The binder covers a surface of a bacterial N-acetyltransferase domain-containing protein made up of strands with exposed isoleucines, a helix rich in acidic side chains, and neighbouring loops. The binder is a 63-residue minibinder that lays two helices against this surface.

Target sequence: MVSIIQMKLEDSYRIHDIDRSETIDLIYKCKNGVLEEITAGHECPNWKEDDYYEIISRYEYELKNGGTAFGAYNGDKLVGFGVLAHKFRGKENNQLQIDLMYVTREYRRQGIGSQILDALSKVAIQKGAKYLYISSTETNSAVKFYSSYGSTITSEIDEELFEKEPYDIHMIKKL

Starting binder: LEEKLPFMRRLKAQIAEAEREIEENRGKEGYVIILKRELQRLKRMFDKALVEYVEEVEEALNN

Predicted complex (target, then binder):
Amino acid sequence: MVSIIQMKLEDSYRIHDIDRSETIDLIYKCKNGVLEEITAGHECPNWKEDDYYEIISRYEYELKNGGTAFGAYNGDKLVGFGVLAHKFRGKENNQLQIDLMYVTREYRRQGIGSQILDALSKVAIQKGAKYLYISSTETNSAVKFYSSYGSTITSEIDEELFEKEPYDIHMIKKL
Amino acid sequence: LEEKLPFMRRLKAQIAEAEREIEENRGKEGYVIILKRELQRLKRMFDKALVEYVEEVEEALNN
């Protein structure tokens, strides 16, 4: 049984439980607001130690600055997590970013990602956000996940996030 | 301080490998996009590590 629990700063080491490996058959490229499918055929390996440190650093930065994290636990094992960033974005200063979202490979396609997003969405609403800003990895799995959750391609691109991740599919979800 | 150089060396090697893979796989558009994303991430990690290294050296020189 999986429990959705708010994570604390000191829980960052639990991120080592996550296996982010995936088979990527198809990616998307966004051109003028329209998604183009592109065949890829790549087995994306799990994170190496340096990669875990980068993710943990991002997690800790957000929690230290007012971001919020929720994790999915099976017993003591972290099987998924997500981070709501602290910084408001958008022209009306009413969007909060989903900075990190991962579900460990064995537990995917069981609704865990949606449960994490539900918890983060409640916090975003409590903070006064009207939208989630989502910079989705270009993979079919990620784009389909966020689309099924009700996100659409945004016409209001965040320049900072786009410069960091120009290959991401930038999306927005109304809360 | 002493762990930054080995880390940056590993990143530099990974960057060089990614650049080589992109060149070798020209024509495989999807795979090249995946590789370019990884390359950009590695470069951001390297740049951050370099800034931190310089800051640590400056702190050491001032103490």
């Amino acid at each position: 049984m999986v429990s959705i629990i708010q994570m604390k700063l000191e829980d960052s080491y639990r991120i080592h439980d996550i296996d982010r490996s995936e088979t990527i058959d198809l990616i998307y490229k966004c051109k003028n607001g329209v998604l183009e499918e592109i065949t890829a055929g790549h087995e994306c390996p799990n994170w190496k130690e340096d990669d875990y440190y980068e993710i943990i650093s991002r997690y800790e930065y957000e929690l230290k600055n007012g971001g919020t994290a929720f994790g999915a636990y099976n017993g003591d094992k972290l099987v998924g997590f997500g981070v709501l960033a602290h910084k408001f974005r958008g022209k009306e200063n009413n969007q909060l970013q989903i900075d990190l979202m991962y579900v460990t490979r064995e537990y995917r396609r069981q609704g865990i990602g949606s449960q994490i997003l539900d918890a983060l969405s409640k916090v975003a609403i409590q903070k006064g956000a009207k939208y989630l800003y989502i910079s989705s990895t270009e993979t079919n799995s990620a784009v389909k996940f966020y689309s099924s959750y009700g996100s659409t391609i945004t016409s209001e691109i965040d320049e900072e996030l786009f410069e960091k991740e120009p290959y991401d599919i930038h999306m927005i979800k109304k809360l | 301080l002493e762990e930054k150089l080995p880390f940056m060396r590993r990143l530099k090697a990974q960057i060089a490998e990614a650049e080589r893979e992109i060149e070798e796989n020209r024509g495989k558009e999807g795979y090249v996009i995946i590789l370019k994303r990884e390359l950009q991430r590695l470069k951001r990690m390297f740049d951050k590590a370099l800034v931190e290294y310089v800051e640590e050296v400056e702190e050491a020189l001032n103490n």

All structures and binding outcomes here come from computation, not experiment. Each step changes one binder residue and compares the result with the working design, the best so far.

## Step 1: position 10

Q: Imagine the working design with lysine in place of Arg10. How would its predicted affinity compare?

A: It is far lower. Arg10, on the first helix, forms a salt bridge with target Asp50, while the lysine variant yields no reliable complex. Positive charge alone evidently is not enough; arginine's reach and flat, hydrogen-bonding tip may matter.

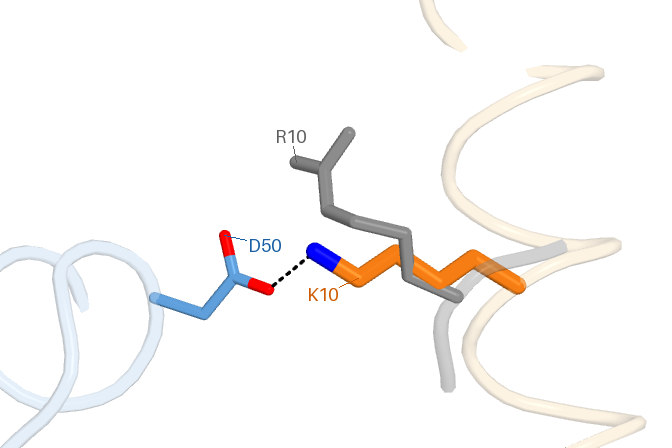
Lysine (orange) in place of Arg10 (gray), with target Asp50 (blue). Only one of the repeated predictions is pictured each time, with dashes for its possible hydrogen bonds; the discussion ignores those that don't recur across predictions.

## Step 2: position 10

Q: Should tyrosine in place of Arg10 be expected to gain binding?

A: No, the prediction is neutral, so arginine stays. Tyrosine trades the salt bridge for a hydrogen bond and packing with the same target residue, Asp50, and binder Phe7 shifts from Asp50 to target Tyr53. A long, flat hydrogen-bond donor seems to serve even without charge.

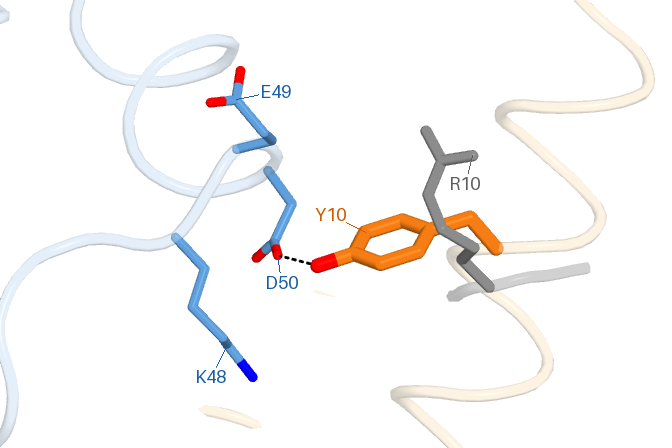
Tyrosine in place of Arg10, with target Lys48, Glu49 and Asp50.

## Step 3: position 44

Q: With glutamate in place of Arg44, is the binder predicted to hold the target more tightly?

A: No, predicted binding is weaker. On the second helix, Arg44 hydrogen-bonds to the backbone of target Lys164 and pairs with Glu165. Glutamate loses both contacts and probably repels Glu165. Binder Gln40 picks up a bond to that backbone, apparently without making up the loss.

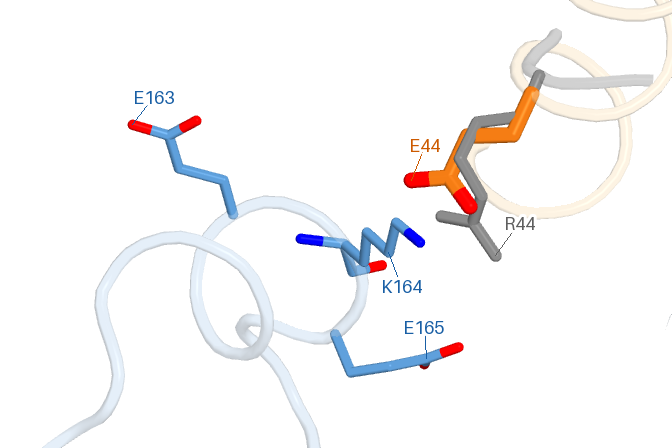
Glutamate in place of Arg44, with target Glu163, Lys164 and Glu165.

## Step 4: position 10

Q: What does glutamate in place of Arg10 do to predicted binding?

A: It weakens it greatly, and the binder finds no dependable placement. Putting an acid where arginine pairs with target Asp50 probably turns attraction into repulsion.

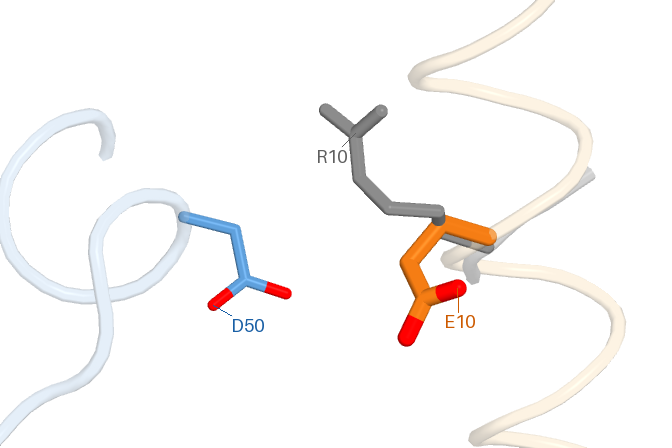
Glutamate in place of Arg10, with target Asp50.

## Step 5: position 37

Q: Suppose the only change is histidine in place of Arg37. How would the modelled affinity compare?

A: It is roughly unchanged, and arginine is retained. From the second helix, Arg37 forms salt bridges with target Glu138, Glu165 and Asp168 and lies against Thr137, Glu138 and Tyr167. Histidine hydrogen-bonds to both glutamates and still touches Glu138 and Tyr167, which seems to compensate.

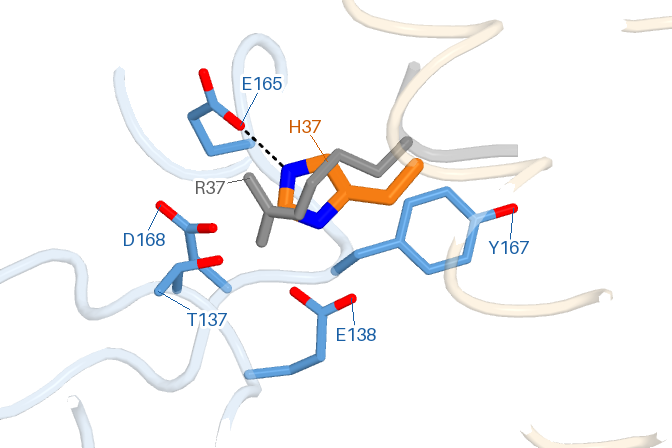
Histidine in place of Arg37, with target Thr137, Glu138, Glu165, Tyr167 and Asp168.

## Step 6: position 13

Q: Does arginine in place of Ala13 count as a predicted gain in binding?

A: No, it is neutral and is set aside. Neither side chain at this first-helix position makes lasting contact with the target, so the added charge has no partner.

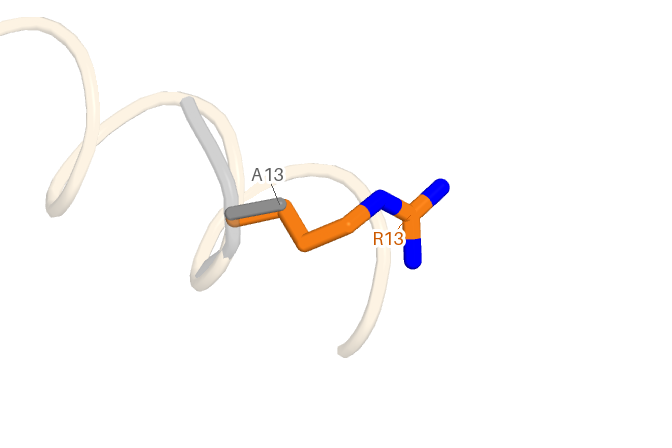
Arginine in place of Ala13, with no target residue close enough to draw.

## Step 7: position 30

Q: Is tighter binding expected with valine in place of Gly30?

A: No, predicted binding is much weaker. Gly30, on the second helix, just grazes target Ile27, Ile38, Thr39 and Ala40. With valine there is no trustworthy model of the complex. The helix probably lies too close to these strands to fit a branched side chain.

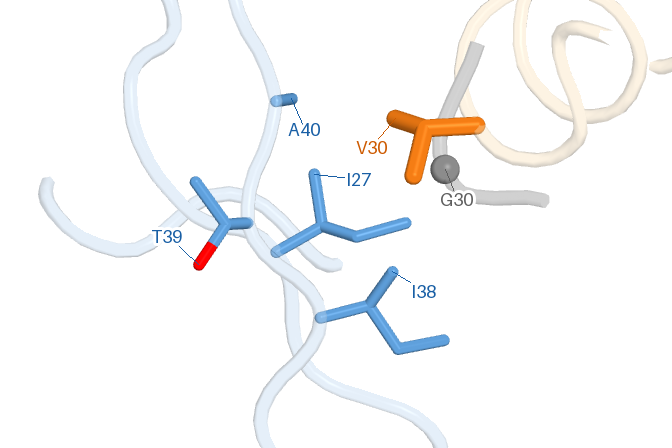
Valine in place of Gly30, with target Ile27, Ile38, Thr39 and Ala40.

## Step 8: position 37

Q: How does tyrosine in place of Arg37 affect computed binding?

A: It weakens it. No reliable complex emerges, so the new contacts are unknown. Tyrosine cannot form arginine's salt bridges, and its larger ring may fit among the target's acids less well than histidine's.

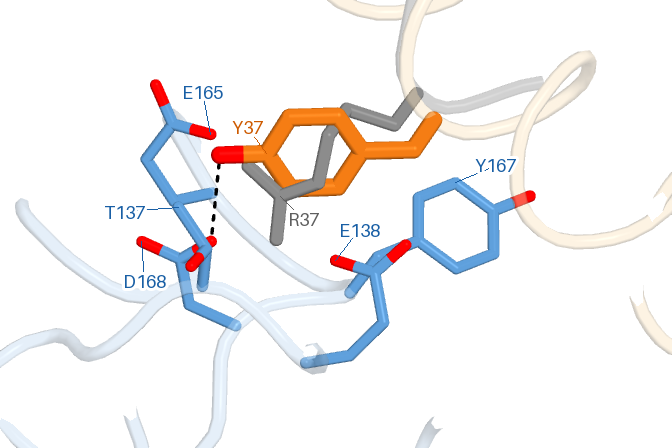
Tyrosine in place of Arg37, with target Thr137, Glu138, Glu165, Tyr167 and Asp168.

## Step 9: position 45

Q: Picture phenylalanine in place of Met45. Where would predicted affinity stand?

A: Below the working design's. Met45, on the second helix, rests against target Asp50 and Glu54. Phenylalanine keeps Glu54 but exchanges Asp50 for Tyr53. A flexible chain may follow this helical surface better than a rigid ring.

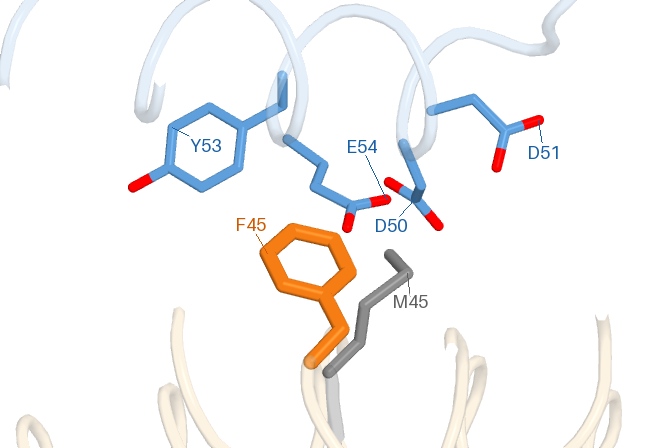
Phenylalanine in place of Met45, with target Asp50, Asp51, Tyr53 and Glu54.

## Step 10: position 40

Q: Should asparagine in place of Gln40 be considered a gain in modelled binding?

A: Yes, it gains, and it joins the working design. Gln40, on the second helix, leans on target Pro166. The shorter asparagine instead hydrogen-bonds to the backbone of target Lys164, and binder Ile33 adds contact with target Glu138. The benefit could come from either, or from a closer fit overall.

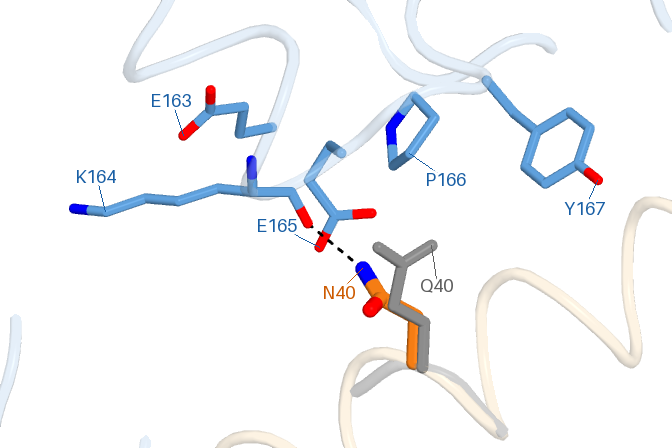
Asparagine in place of Gln40, with the target loop from Glu163 to Tyr167.

## Step 11: position 34

Q: Does valine in place of Ile34 give a tighter predicted grip on the target?

A: No, the predicted grip is weaker. Ile34, on the second helix, nestles against target Ile24, Ile27 and His42. Valine, one carbon smaller, reaches only His42, so the likely cost is lost hydrophobic packing.

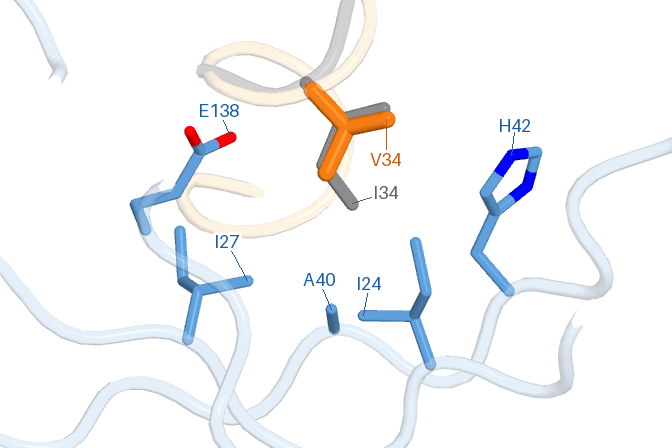
Valine in place of Ile34, with target Ile24, Ile27, Ala40, His42 and Glu138.

## Step 12: position 37

Q: With Asn40 now present, what does tyrosine in place of Arg37 do to predicted binding?

A: It weakens it sharply. Tyrosine keeps the packing on target Thr137 and Glu138 and hydrogen-bonds to Asp168, but the salt bridge to Glu138 disappears. Binder Ile33 also loses target Glu138 and Tyr167. As in step 8, the ring seems a poor fit.

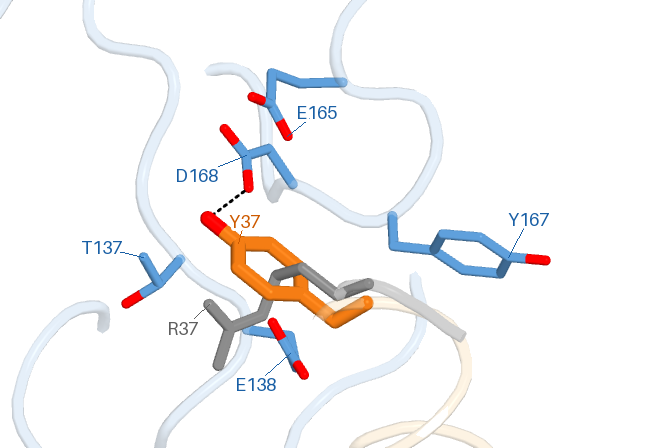
Tyrosine in place of Arg37, with target Thr137, Glu138, Glu165, Tyr167 and Asp168.

## Step 13: position 7

Q: Imagine methionine in place of Phe7. How would the expected affinity compare?

A: It is higher, so Met7 is carried forward alongside Asn40. Phe7, on the first helix, contacts only target Asp50, whereas methionine lies against both Asp50 and Tyr53. Its flexibility probably lets it span the two.

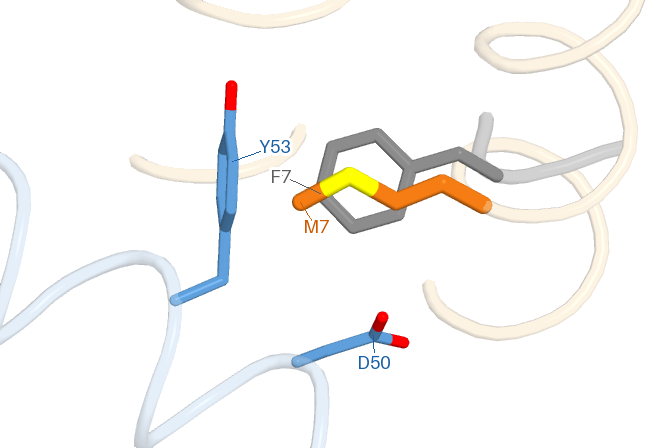
Methionine in place of Phe7, with target Asp50 and Tyr53.

## Step 14: position 40

Q: Is leucine in place of Asn40 predicted to gain binding?

A: No, it is neutral, and asparagine remains. Leucine gives up the hydrogen bond to the backbone of target Lys164 and rests on Pro166, while binder Arg37 takes over from Ile33 in touching target Tyr167. That bond is apparently dispensable, so contacts alone do not explain asparagine's advantage over glutamine.

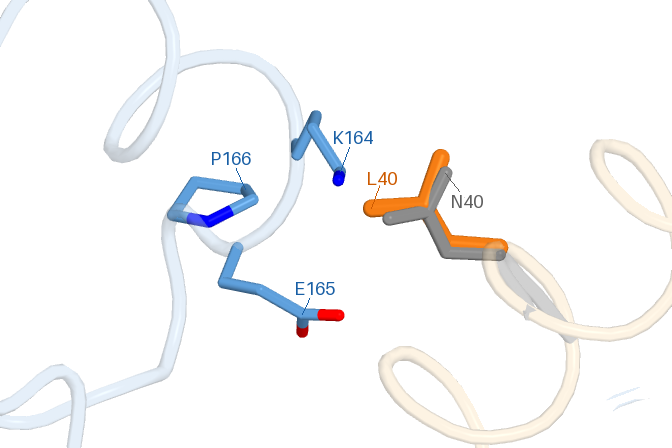
Leucine in place of Asn40, with target Lys164, Glu165 and Pro166.

## Step 15: position 37

Q: With Met7 and Asn40 present, does histidine in place of Arg37 bind more tightly in the model?

A: No, predicted binding is essentially unchanged, and arginine stays. Hydrogen bonds to target Glu138 and Glu165 replace the Glu138 salt bridge, and the ring meets Tyr167. Binder Ile33 loses target Glu138 and Tyr167 here too, so that loss alone is unlikely to explain step 12.

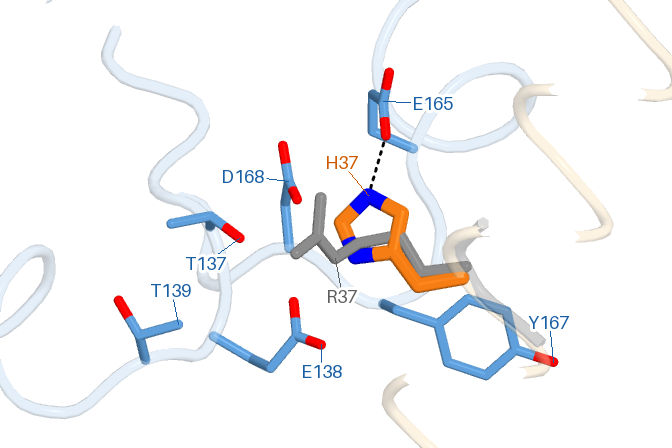
Histidine in place of Arg37, with target Thr137, Glu138, Thr139, Glu165, Tyr167 and Asp168.

## Step 16: position 36

Q: What is histidine in place of Lys36 expected to do to binding?

A: Nothing notable, so lysine is kept. Both side chains reach from the second helix to lie against target Tyr167, suggesting that contact matters more here than charge.

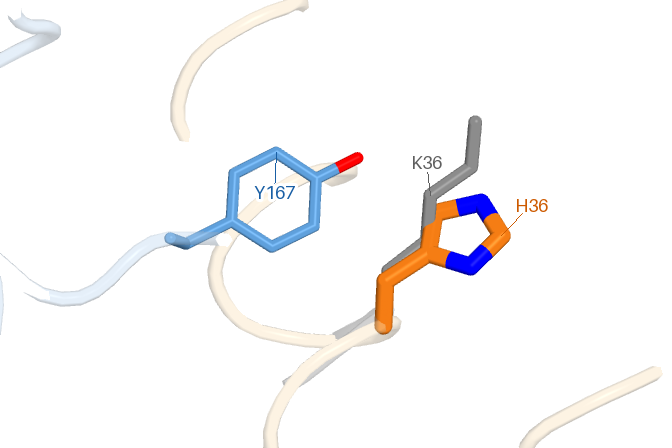
Histidine in place of Lys36, with target Tyr167.

## Step 17: position 40

Q: Consider lysine in place of Asn40. How would its computed affinity compare?

A: It is comparable, and the change is not adopted. The longer chain moves the backbone hydrogen bond from target Lys164 to Glu163 and lies along Lys164 and Pro166, seemingly an even trade.

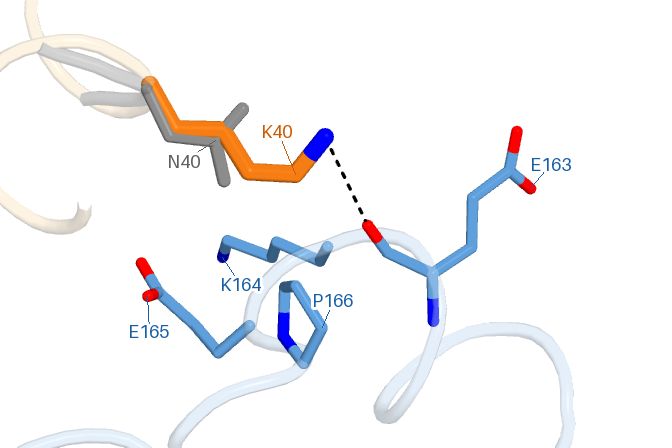
Lysine in place of Asn40, with the target loop from Glu163 to Pro166.

## Step 18: position 40

Q: Would histidine in place of Asn40 qualify as a predicted gain?

A: No, it is neutral, leaving asparagine in place. Histidine keeps the backbone bond to target Lys164, adds one to Glu163 and touches Pro166. The extra contacts may be offset by binder Ile33 losing target Glu138 and Tyr167, although binder Arg37 picks up the latter.

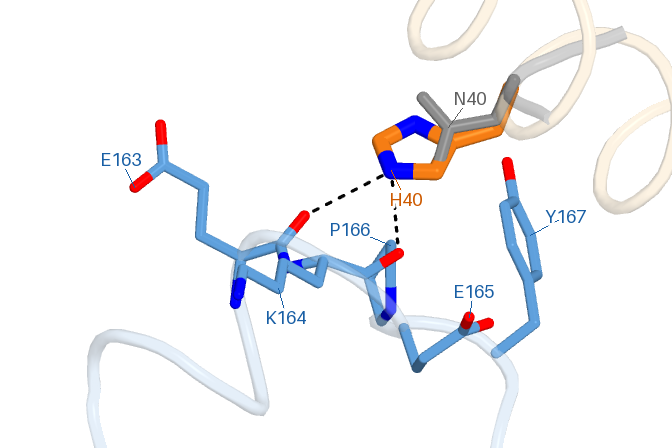
Histidine in place of Asn40, with the target loop from Glu163 to Tyr167.

## Step 19: position 14

Q: Is the binder predicted to bind more tightly with arginine in place of Gln14?

A: Yes, and the change is kept. Gln14, on the first helix, only brushes target Lys48 and Asp50. Arginine reaches target Asp51 to form a salt bridge, and binder Arg41 pairs with target Glu54. These attractions appear to outweigh two like-charge approaches: Arg14 to target Lys48, and binder Glu38 to target Asp51.

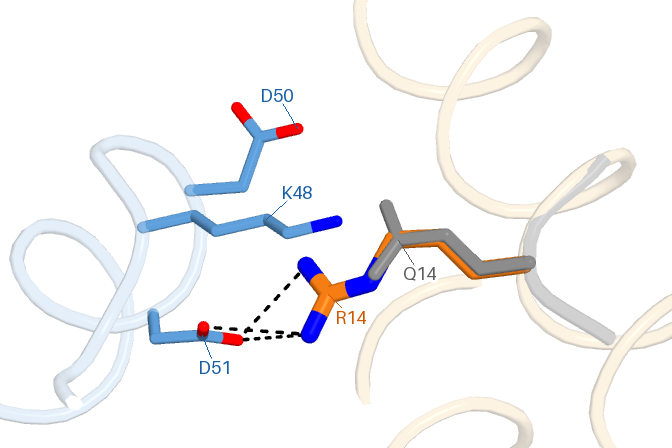
Arginine in place of Gln14, with target Lys48, Asp50 and Asp51.

## What the target wants

The best design overall carries Met7, Arg14 and Asn40. Its modelled interface is confident, and its predicted binding is far stronger than the starting binder's.

Final binder: LEEKLPMMRRLKARIAEAEREIEENRGKEGYVIILKRELNRLKRMFDKALVEYVEEVEEALNN

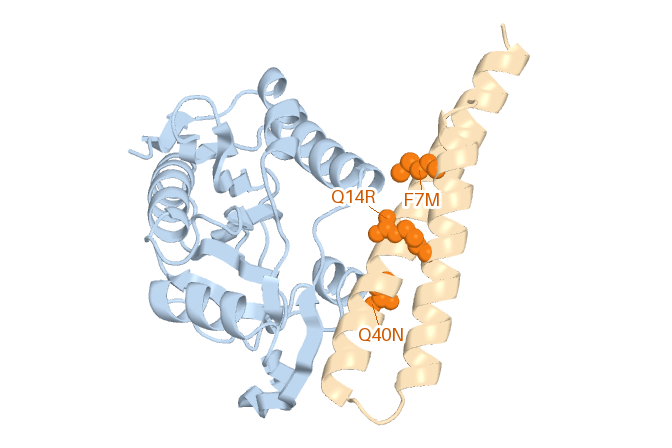
The final complex, with the target in pale blue, the binder in pale orange and the changed side chains as orange spheres.

Against the target's acidic helix, the predictions favor arginines at binder positions 10 and 14, paired with Asp50 and Asp51, and flexible methionines over phenylalanines at 7 and 45. Tyrosine can stand in at 10, but lysine and glutamate should be avoided. Binder Arg41 also bridges these acids, though it is never varied.

Against the strands, they favor glycine at binder position 30 and isoleucine at 34. Valine seems too large for the first and too small for the second.

Against the loops, they favor arginine or histidine over tyrosine at binder position 37, and arginine over glutamate at 44. Position 40 is tolerant, with asparagine, leucine, lysine and histidine comparable and glutamine behind, and position 36 accepts lysine or histidine. Added positive charge is predicted to help where it reaches a target acid, as at 14, and to bring nothing where it has no partner, as at 13.